Designing a minibinder against CsgH

The target was CsgH, a chaperone for curli-like amyloid fiber formation from Agrobacterium.

Target sequence: MVPFFLNALFADGAIAQSSDIYLGTVTDERVTRCGILVNADDMIRIEPFLEGRKDLQGRVVLDLIKDSAAGKSQSRQASGFANGAAGKILASTGRPSDVTVVLTATDRSGKALCEMRRSMKFDAAPTKI

Starting binder sequence: MEKKEIKVTIKELKINEKNLKELEKEELELLKKFLKDAYEEIKINVEGAINADLEFNFIAEIKGKEVLKLRVEIKVVKV

The predicted pose of the binder on its target:
């Protein structure tokens, strides 16, 4: 948990809005870190991130593989990125579900920048009163 | 308001009517929820996409039997 509430404002009632960070494997020195941000509210929202040199250009592919009581789903989103535009992919899925996330980022020549495979389980959303 | 061009291509839609007709009331509600969730998933991802290629493959499987398969490709281009 990031101590972003250092000024005694930490962890008030707003803690329900925090995102979990899952780090991927950096495969190139131009990248400082990469991964996904997961926000588990009524819907599961997953956003890839890639941090590094601002002149870096390439492609991000995000695959979600989901199993639920009623069936299976798979989605793939692919987009180019340049100069910090990698945050334009937002994948979402419902709950409860078992989700496998596969993240792949490459530069324009096809060289690997980031790789991630992570399996997660999400229970039913909390009941709202 | 930004303008987007959205091209939707249905690559496959298969409905197994026999397996669909065999569903009991509770199983039919599971199918309805699955379809609602699929619609919301497509909607949210398309709304958030900018110059992206999206692919969705939904397979509803109830009692270990395939009831419905839907495969969709969507290209979103900012105009």

The structures and binding effects described here, however believable, were computed rather than measured.

Variant 1. The starting design, as first lead, received methionine in place of Ala52 and asparagine in place of Ala60. These strand residues had only grazed the target, Ala52 at Ala78 and Ser79, and Ala60 at Ala70 and Gly71. The variant was predicted to be a weaker binder. Met52 reached the target's Gly87 and Asn60 hydrogen-bonded to its Ala70 backbone, but the binder's Ile50 came off Lys88. Either larger side chain may have fitted poorly, and neither was kept.

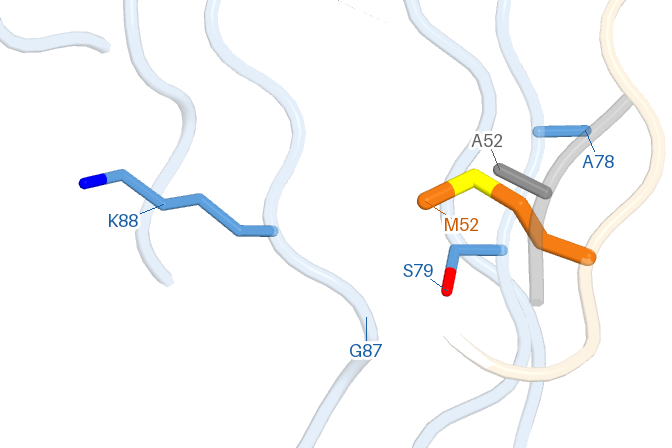
Methionine in place of Ala52 near the target's Ala78, Ser79, Gly87 and Lys88, with the old side chain gray, the new one orange and target residues blue. The close-ups each come from a single predicted structure, whose polar contacts are dashed; some don't hold up in repeat predictions, and the text doesn't count them.

Variant 2. Isoleucine went in place of Glu55, a strand residue paired backbone to backbone with the target's Arg76. The models suggested binding about as tight as the current lead's, so Glu55 stayed. Isoleucine made the same backbone bond, which suggested that the charge mattered little.

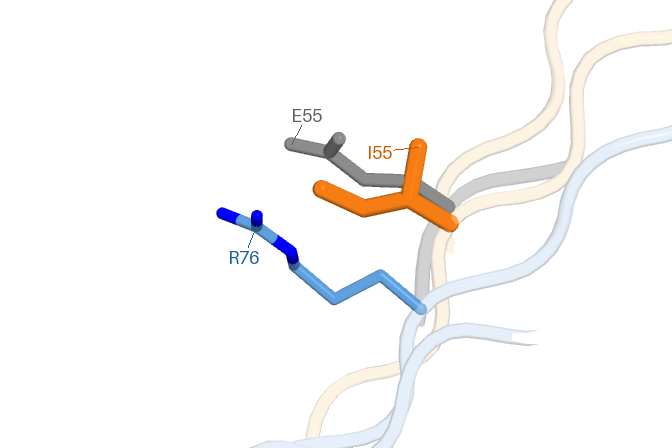
Isoleucine in place of Glu55, with the target's Arg76.

Variant 3. Leucine went in place of Phe34, which packed from the binder's second helix against the target's Ala70 and Gly71. The prediction was a probably worse binder, and the change was dropped. Leucine retained only Ala70, and the binder shifted, gaining a few contacts but losing backbone bonds to the target's Arg76, Ala78 and Ser79. The broad ring had likely helped seat the binder over these small residues.

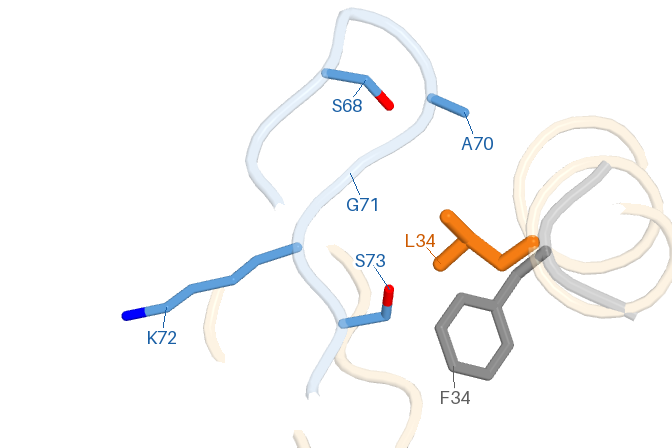
Leucine in place of Phe34 near the target's Ala70 and Gly71, with the old binder laid onto the new pose.

Variant 4. This had tyrosine in place of Ile50, a loop residue resting on the target's Lys88, and threonine in place of Asn51, which made a backbone hydrogen bond to the target's Ser79. The modelled complex showed impaired binding, and both were discarded. Both contacts survived and Tyr50 added a backbone bond with Lys88, so the contacts did not explain the decline.

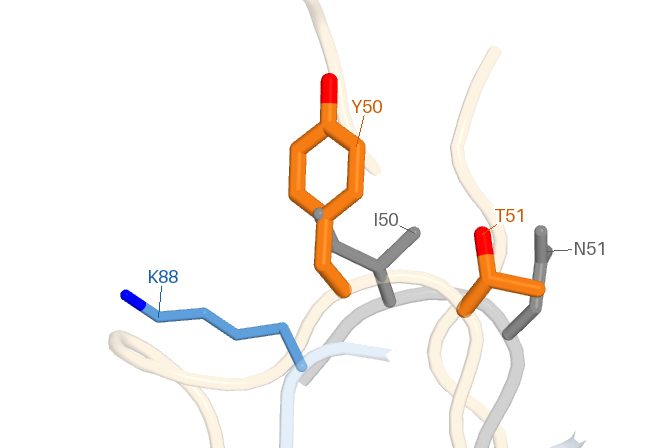
Tyrosine in place of Ile50 and threonine in place of Asn51, with the target's Lys88.

Variant 5. Lysine went in place of Glu41, the helix residue salt-bridged to the target's Lys66, and asparagine in place of Leu54, which packed on the target's Gln77. The predicted interaction suffered badly, and the lead stood. No reliable binding arrangement emerged. Charge repulsion and the loss of a hydrophobic strand residue were both plausible causes.

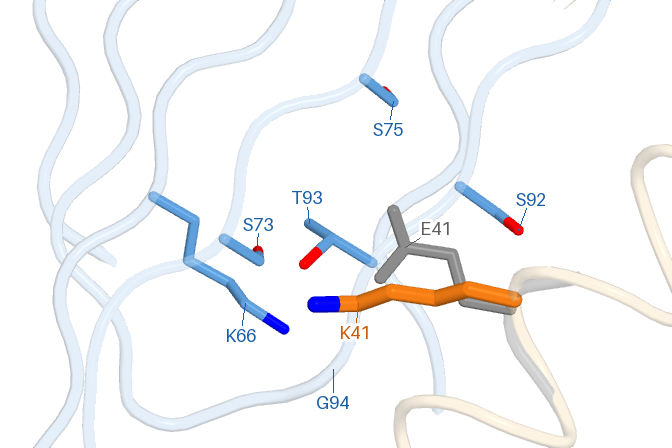
Lysine in place of Glu41 near the target's Lys66, with the variant laid onto the earlier design's pose.

Variant 6. This combined threonine in place of Asn51 with serine in place of Glu61. The originals made backbone bonds to the target's Ser79 and Ala70, at opposite ends of the binder's second strand. It was computed to be a weaker binder and was set aside. Both new residues merely brushed the target, and the binder's Asn45 lost its bond to the Ser92 backbone. The strand had apparently loosened at both ends.

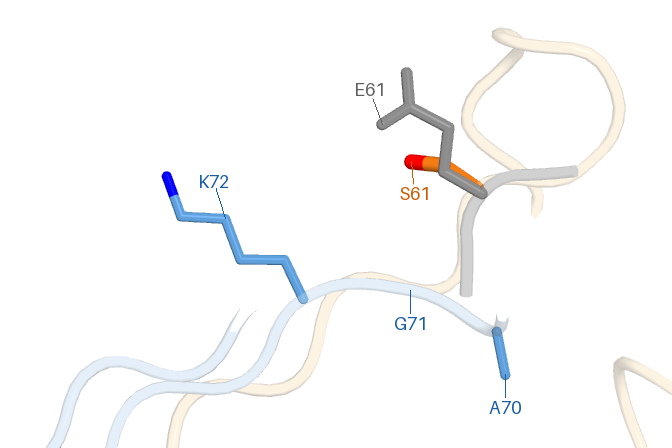
Serine in place of Glu61, with the target's Ala70, Gly71 and Lys72.

Variant 7. Glycine went in place of Ala52, which lightly touched the target's Ala78 and Ser79. The variant was expected to bind more weakly than the current lead, so alanine stayed. Glycine only grazed Ala78. With so little contact at stake, its flexibility may have made the strand less stable.

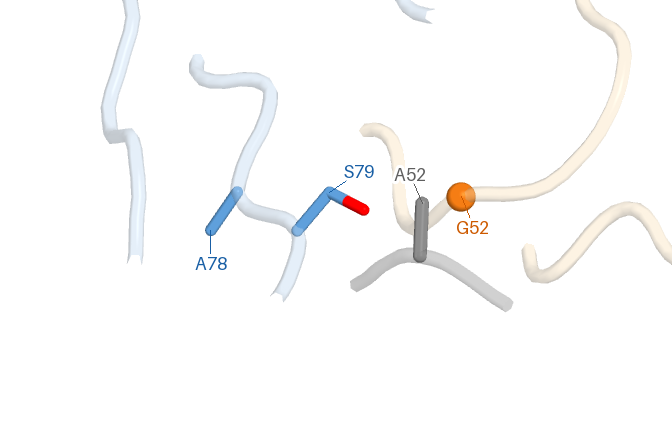
Glycine in place of Ala52, with the target's Ala78 and Ser79.

Variant 8. Lysine went in place of Ile44, a helix residue packed on the target's Met43. The prediction was a probably better binder, and it became the current lead. Lys44 still lay against Met43, and the binder's Glu41 gained a hydrogen bond to the target's Thr93. Lysine's hydrocarbon stem could plausibly supply the packing while its charged tip stayed in water.

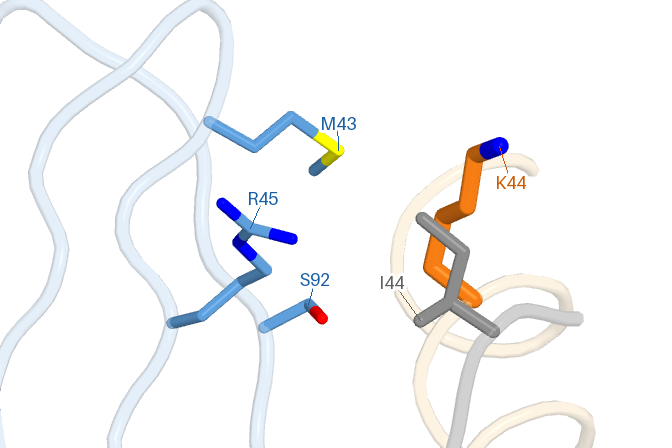
Lysine in place of Ile44, with the target's Met43, Arg45 and Ser92.

Variant 9. Histidine went in place of Phe56, which packed on the target's Ser75, and aspartate in place of Glu61, the backbone partner of the target's Ala70. The modelled complex showed improved binding, and both changes joined Lys44 in the lead. Both contacts persisted, while the binder's Lys44 gained packing on Ser92 and its Ile62 on Ala70. Asn45 traded its hydrogen bond to the target's Gln77 for packing there and stopped packing on Ser92, and Glu41 lost its Thr93 bond. A polar ring may have suited Ser75, but neither change could be credited alone.

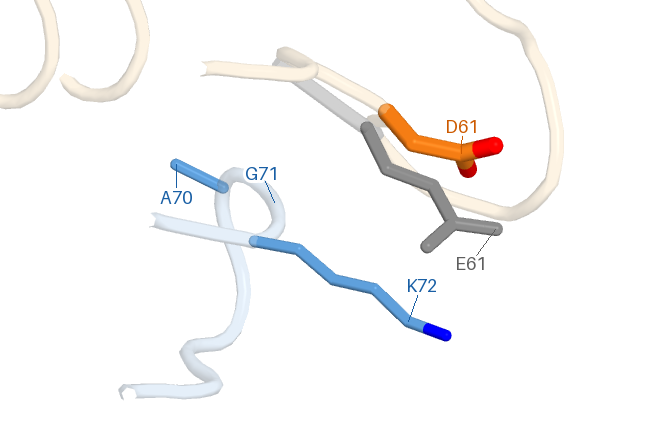
Aspartate in place of Glu61, with the target's Ala70, Gly71 and Lys72.

Variant 10. Leucine went in place of Ala60, which sat lightly against the target's Ala70 and Gly71. The computed interaction suffered severely, and alanine was retained. Leu60 packed on Ala70, but the binder's Ile62 lost its own contact there. Together with the asparagine in variant 1, this suggested little room for a larger side chain.

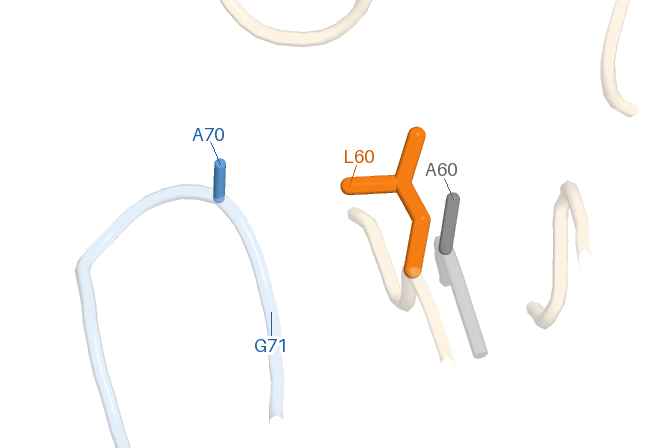
Leucine in place of Ala60, with the target's Ala70 and Gly71.

Variant 11. Alanine went in place of Glu55, the backbone partner of the target's Arg76. Predicted binding was essentially no different from the current lead's, and the change was not adopted. The backbone bond held, as it had with isoleucine, so this position seemed to work through its main chain.

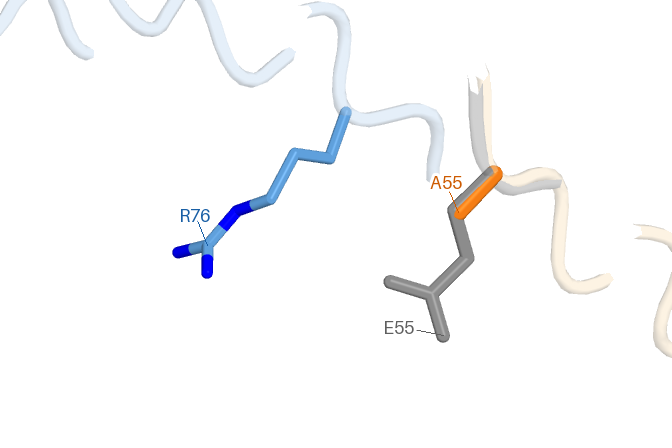
Alanine in place of Glu55, with the target's Arg76.

Variant 12. Glutamate went in place of Asp53, a strand residue paired with the backbone of the target's Ala78. The variant was expected to bind about as tightly as the current lead, which stayed. Glu53 kept the pairing and added a salt bridge to the target's Arg59. Ion pairs exposed to water often contribute little, which may have applied here.

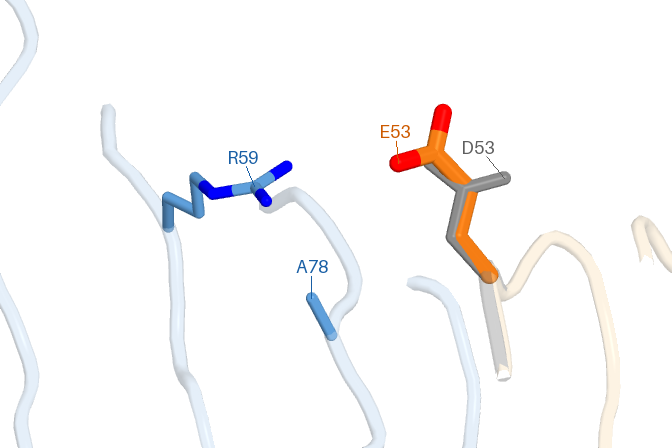
Glutamate in place of Asp53, with the target's Arg59 and Ala78.

Variant 13. Arginine went in place of Glu41, the salt-bridge partner of the target's Lys66. The models marked it as a probably worse binder, and glutamate stayed. Arg41 hydrogen-bonded to the target's Ser73 and packed on Thr93, while the binder's Asp37 took over the salt bridge. Placing a positive charge beside Lys66 likely outweighed those gains, consistent with variant 5.

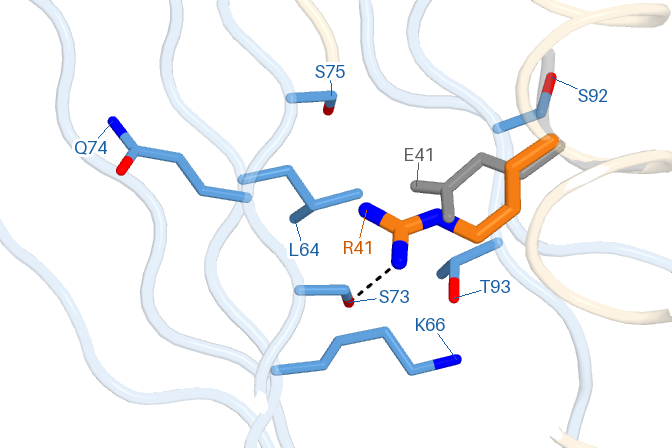
Arginine in place of Glu41, with the target's Lys66, Ser73 and Thr93.

Variant 14. This had leucine in place of Ile50, which by then both packed on and backbone-bonded to the target's Lys88, and glutamate in place of Ile59, which paired with the target's Lys72 backbone. The modelled complex showed roughly unchanged binding, and neither was kept. All these contacts remained, presumably because leucine resembled isoleucine and position 59 bound through its backbone.

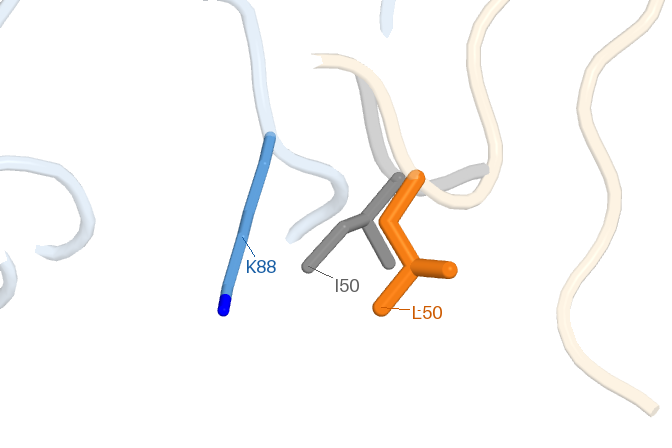
Leucine in place of Ile50, with the target's Lys88.

Variant 15. Glycine went in place of Ala52, which grazed the target's Ala78, Ser79 and Lys88, and phenylalanine in place of Leu54, which packed on its Gln77. The predicted interaction suffered heavily, and the pair was rejected. Phe54 still met Gln77, but the binder's Asn45 lost that contact and Ile50 left Lys88. Glycine had already been unfavorable alone, and the bulky ring may have added crowding.

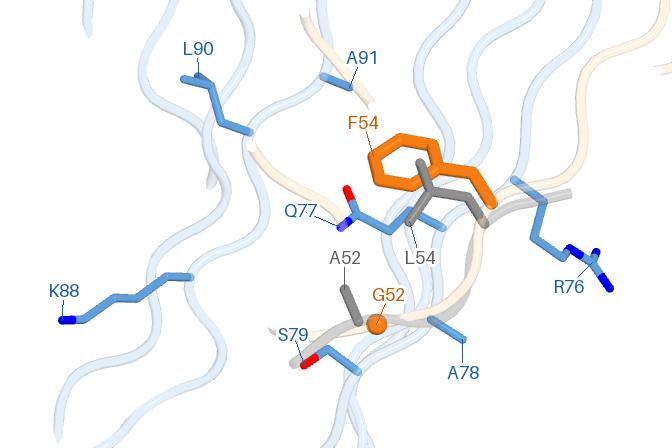
Phenylalanine in place of Leu54 and glycine in place of Ala52, near the target's Gln77, Ala78, Ser79 and Lys88.

Variant 16. Serine went in place of His56, which packed on the target's Ser75. This was computed to be a weaker binder than the current lead, so histidine stayed. Ser56 only skimmed the target's Gln74 and Ser75, although the binder's Glu41 gained contacts with Thr93. Polarity alone was apparently insufficient without a ring's bulk.

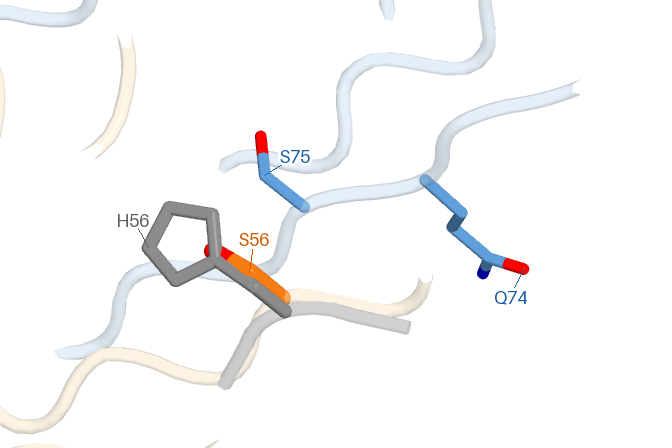
Serine in place of His56, with the target's Gln74 and Ser75.

Variant 17. Proline went in place of Asp61, which paired with the backbone of the target's Ala70. The variant was expected to bind more weakly and was dropped. The bond disappeared, leaving only light contact. Proline has no amide hydrogen to donate and restricts the backbone, either of which could have disrupted the pairing.

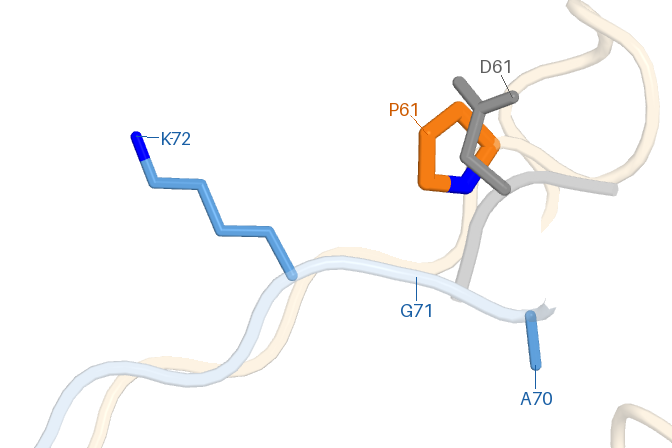
Proline in place of Asp61, with the target's Ala70, Gly71 and Lys72.

Variant 18. This combined leucine in place of Phe34, by then covering the target's Ala70, Gly71 and Lys72, with histidine in place of Asn51, backbone-bonded to the target's Ser79. The prediction was a much worse binder, and neither was kept. The binder shifted, putting Leu34 on the target's Ser73 and His51 on Ala85 and Ala86, while its Lys44 and Asn45 lost their packing. This echoed variant 3, though histidine may have contributed.

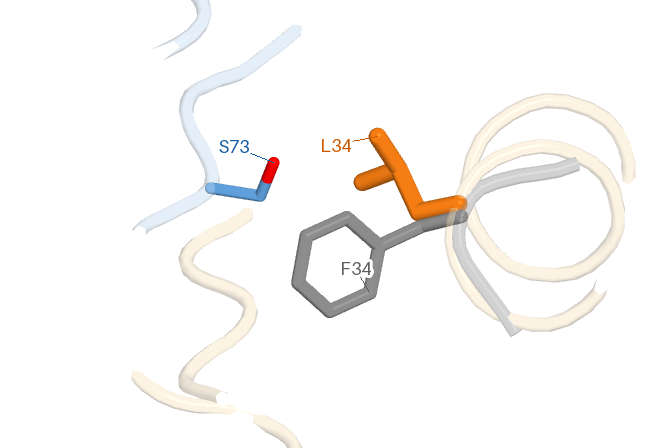
Leucine in place of Phe34 near the target's Ser73, with the old binder laid onto the new pose.

Variant 19. Leucine went in place of Phe58, which packed on the target's Ser73, and arginine in place of Ile59, the backbone partner of its Lys72. The modelled complex showed about the same binding, so the lead stood. Both contacts held, and the binder's Phe34 gained contact with Ser73 and its Glu41 with Thr93, perhaps compensating for the smaller Leu58.

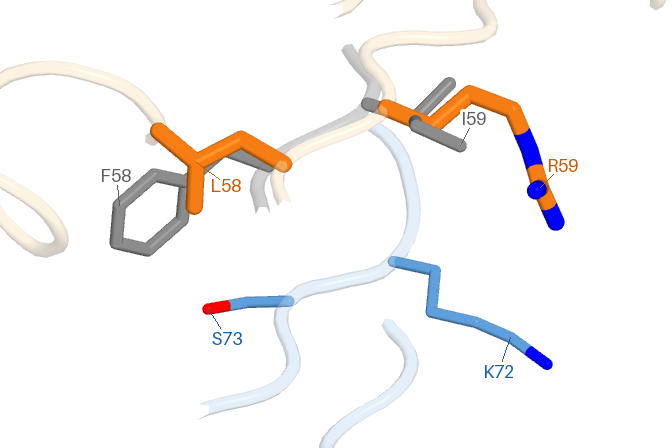
Leucine in place of Phe58 and arginine in place of Ile59, with the target's Lys72 and Ser73.

The best design overall was variant 9, carrying lysine in place of Ile44, histidine in place of Phe56 and aspartate in place of Glu61. It was predicted to bind far better than the starting design, with a confidently modelled interface.

Final binder sequence: MEKKEIKVTIKELKINEKNLKELEKEELELLKKFLKDAYEEIKKNVEGAINADLEHNFIADIKGKEVLKLRVEIKVVKV

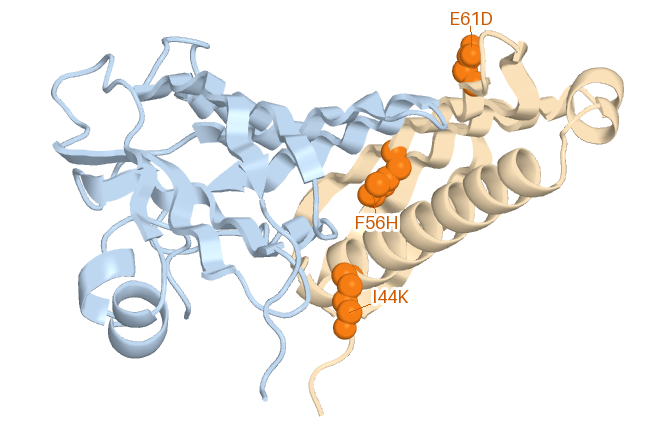
The whole final complex, with the target pale blue, the binder pale orange and the side chains that differ from the start as orange spheres.

The predictions favored a binder strand running along the target's Ala70 to Ser79, held by backbone bonds from binder positions 51, 53, 55, 57, 59 and 61. Positions 55 and 59 tolerated very different side chains, and either acidic residue served at 53. The ends looked less forgiving, with asparagine preferred at 51 and aspartate at 61, though largely on evidence from paired changes. Between these, the models favored alanine at 52 and 60, leucine at 54 against Gln77, a ring such as histidine at 56 against Ser75, and phenylalanine or leucine at 58 against Ser73.

Outside the strand, they favored phenylalanine at binder position 34 over the target's Ala70 and Gly71, glutamate at 41 facing Lys66, lysine at 44 against Met43, and isoleucine or leucine at 50 on Lys88. The binder's Asn45 also met Gln77 and Ser92 but was never varied. The predictions argued against a positive charge at 41, leucine at 34, glycine at 52, serine at 56, bulk at 60 and proline at 61.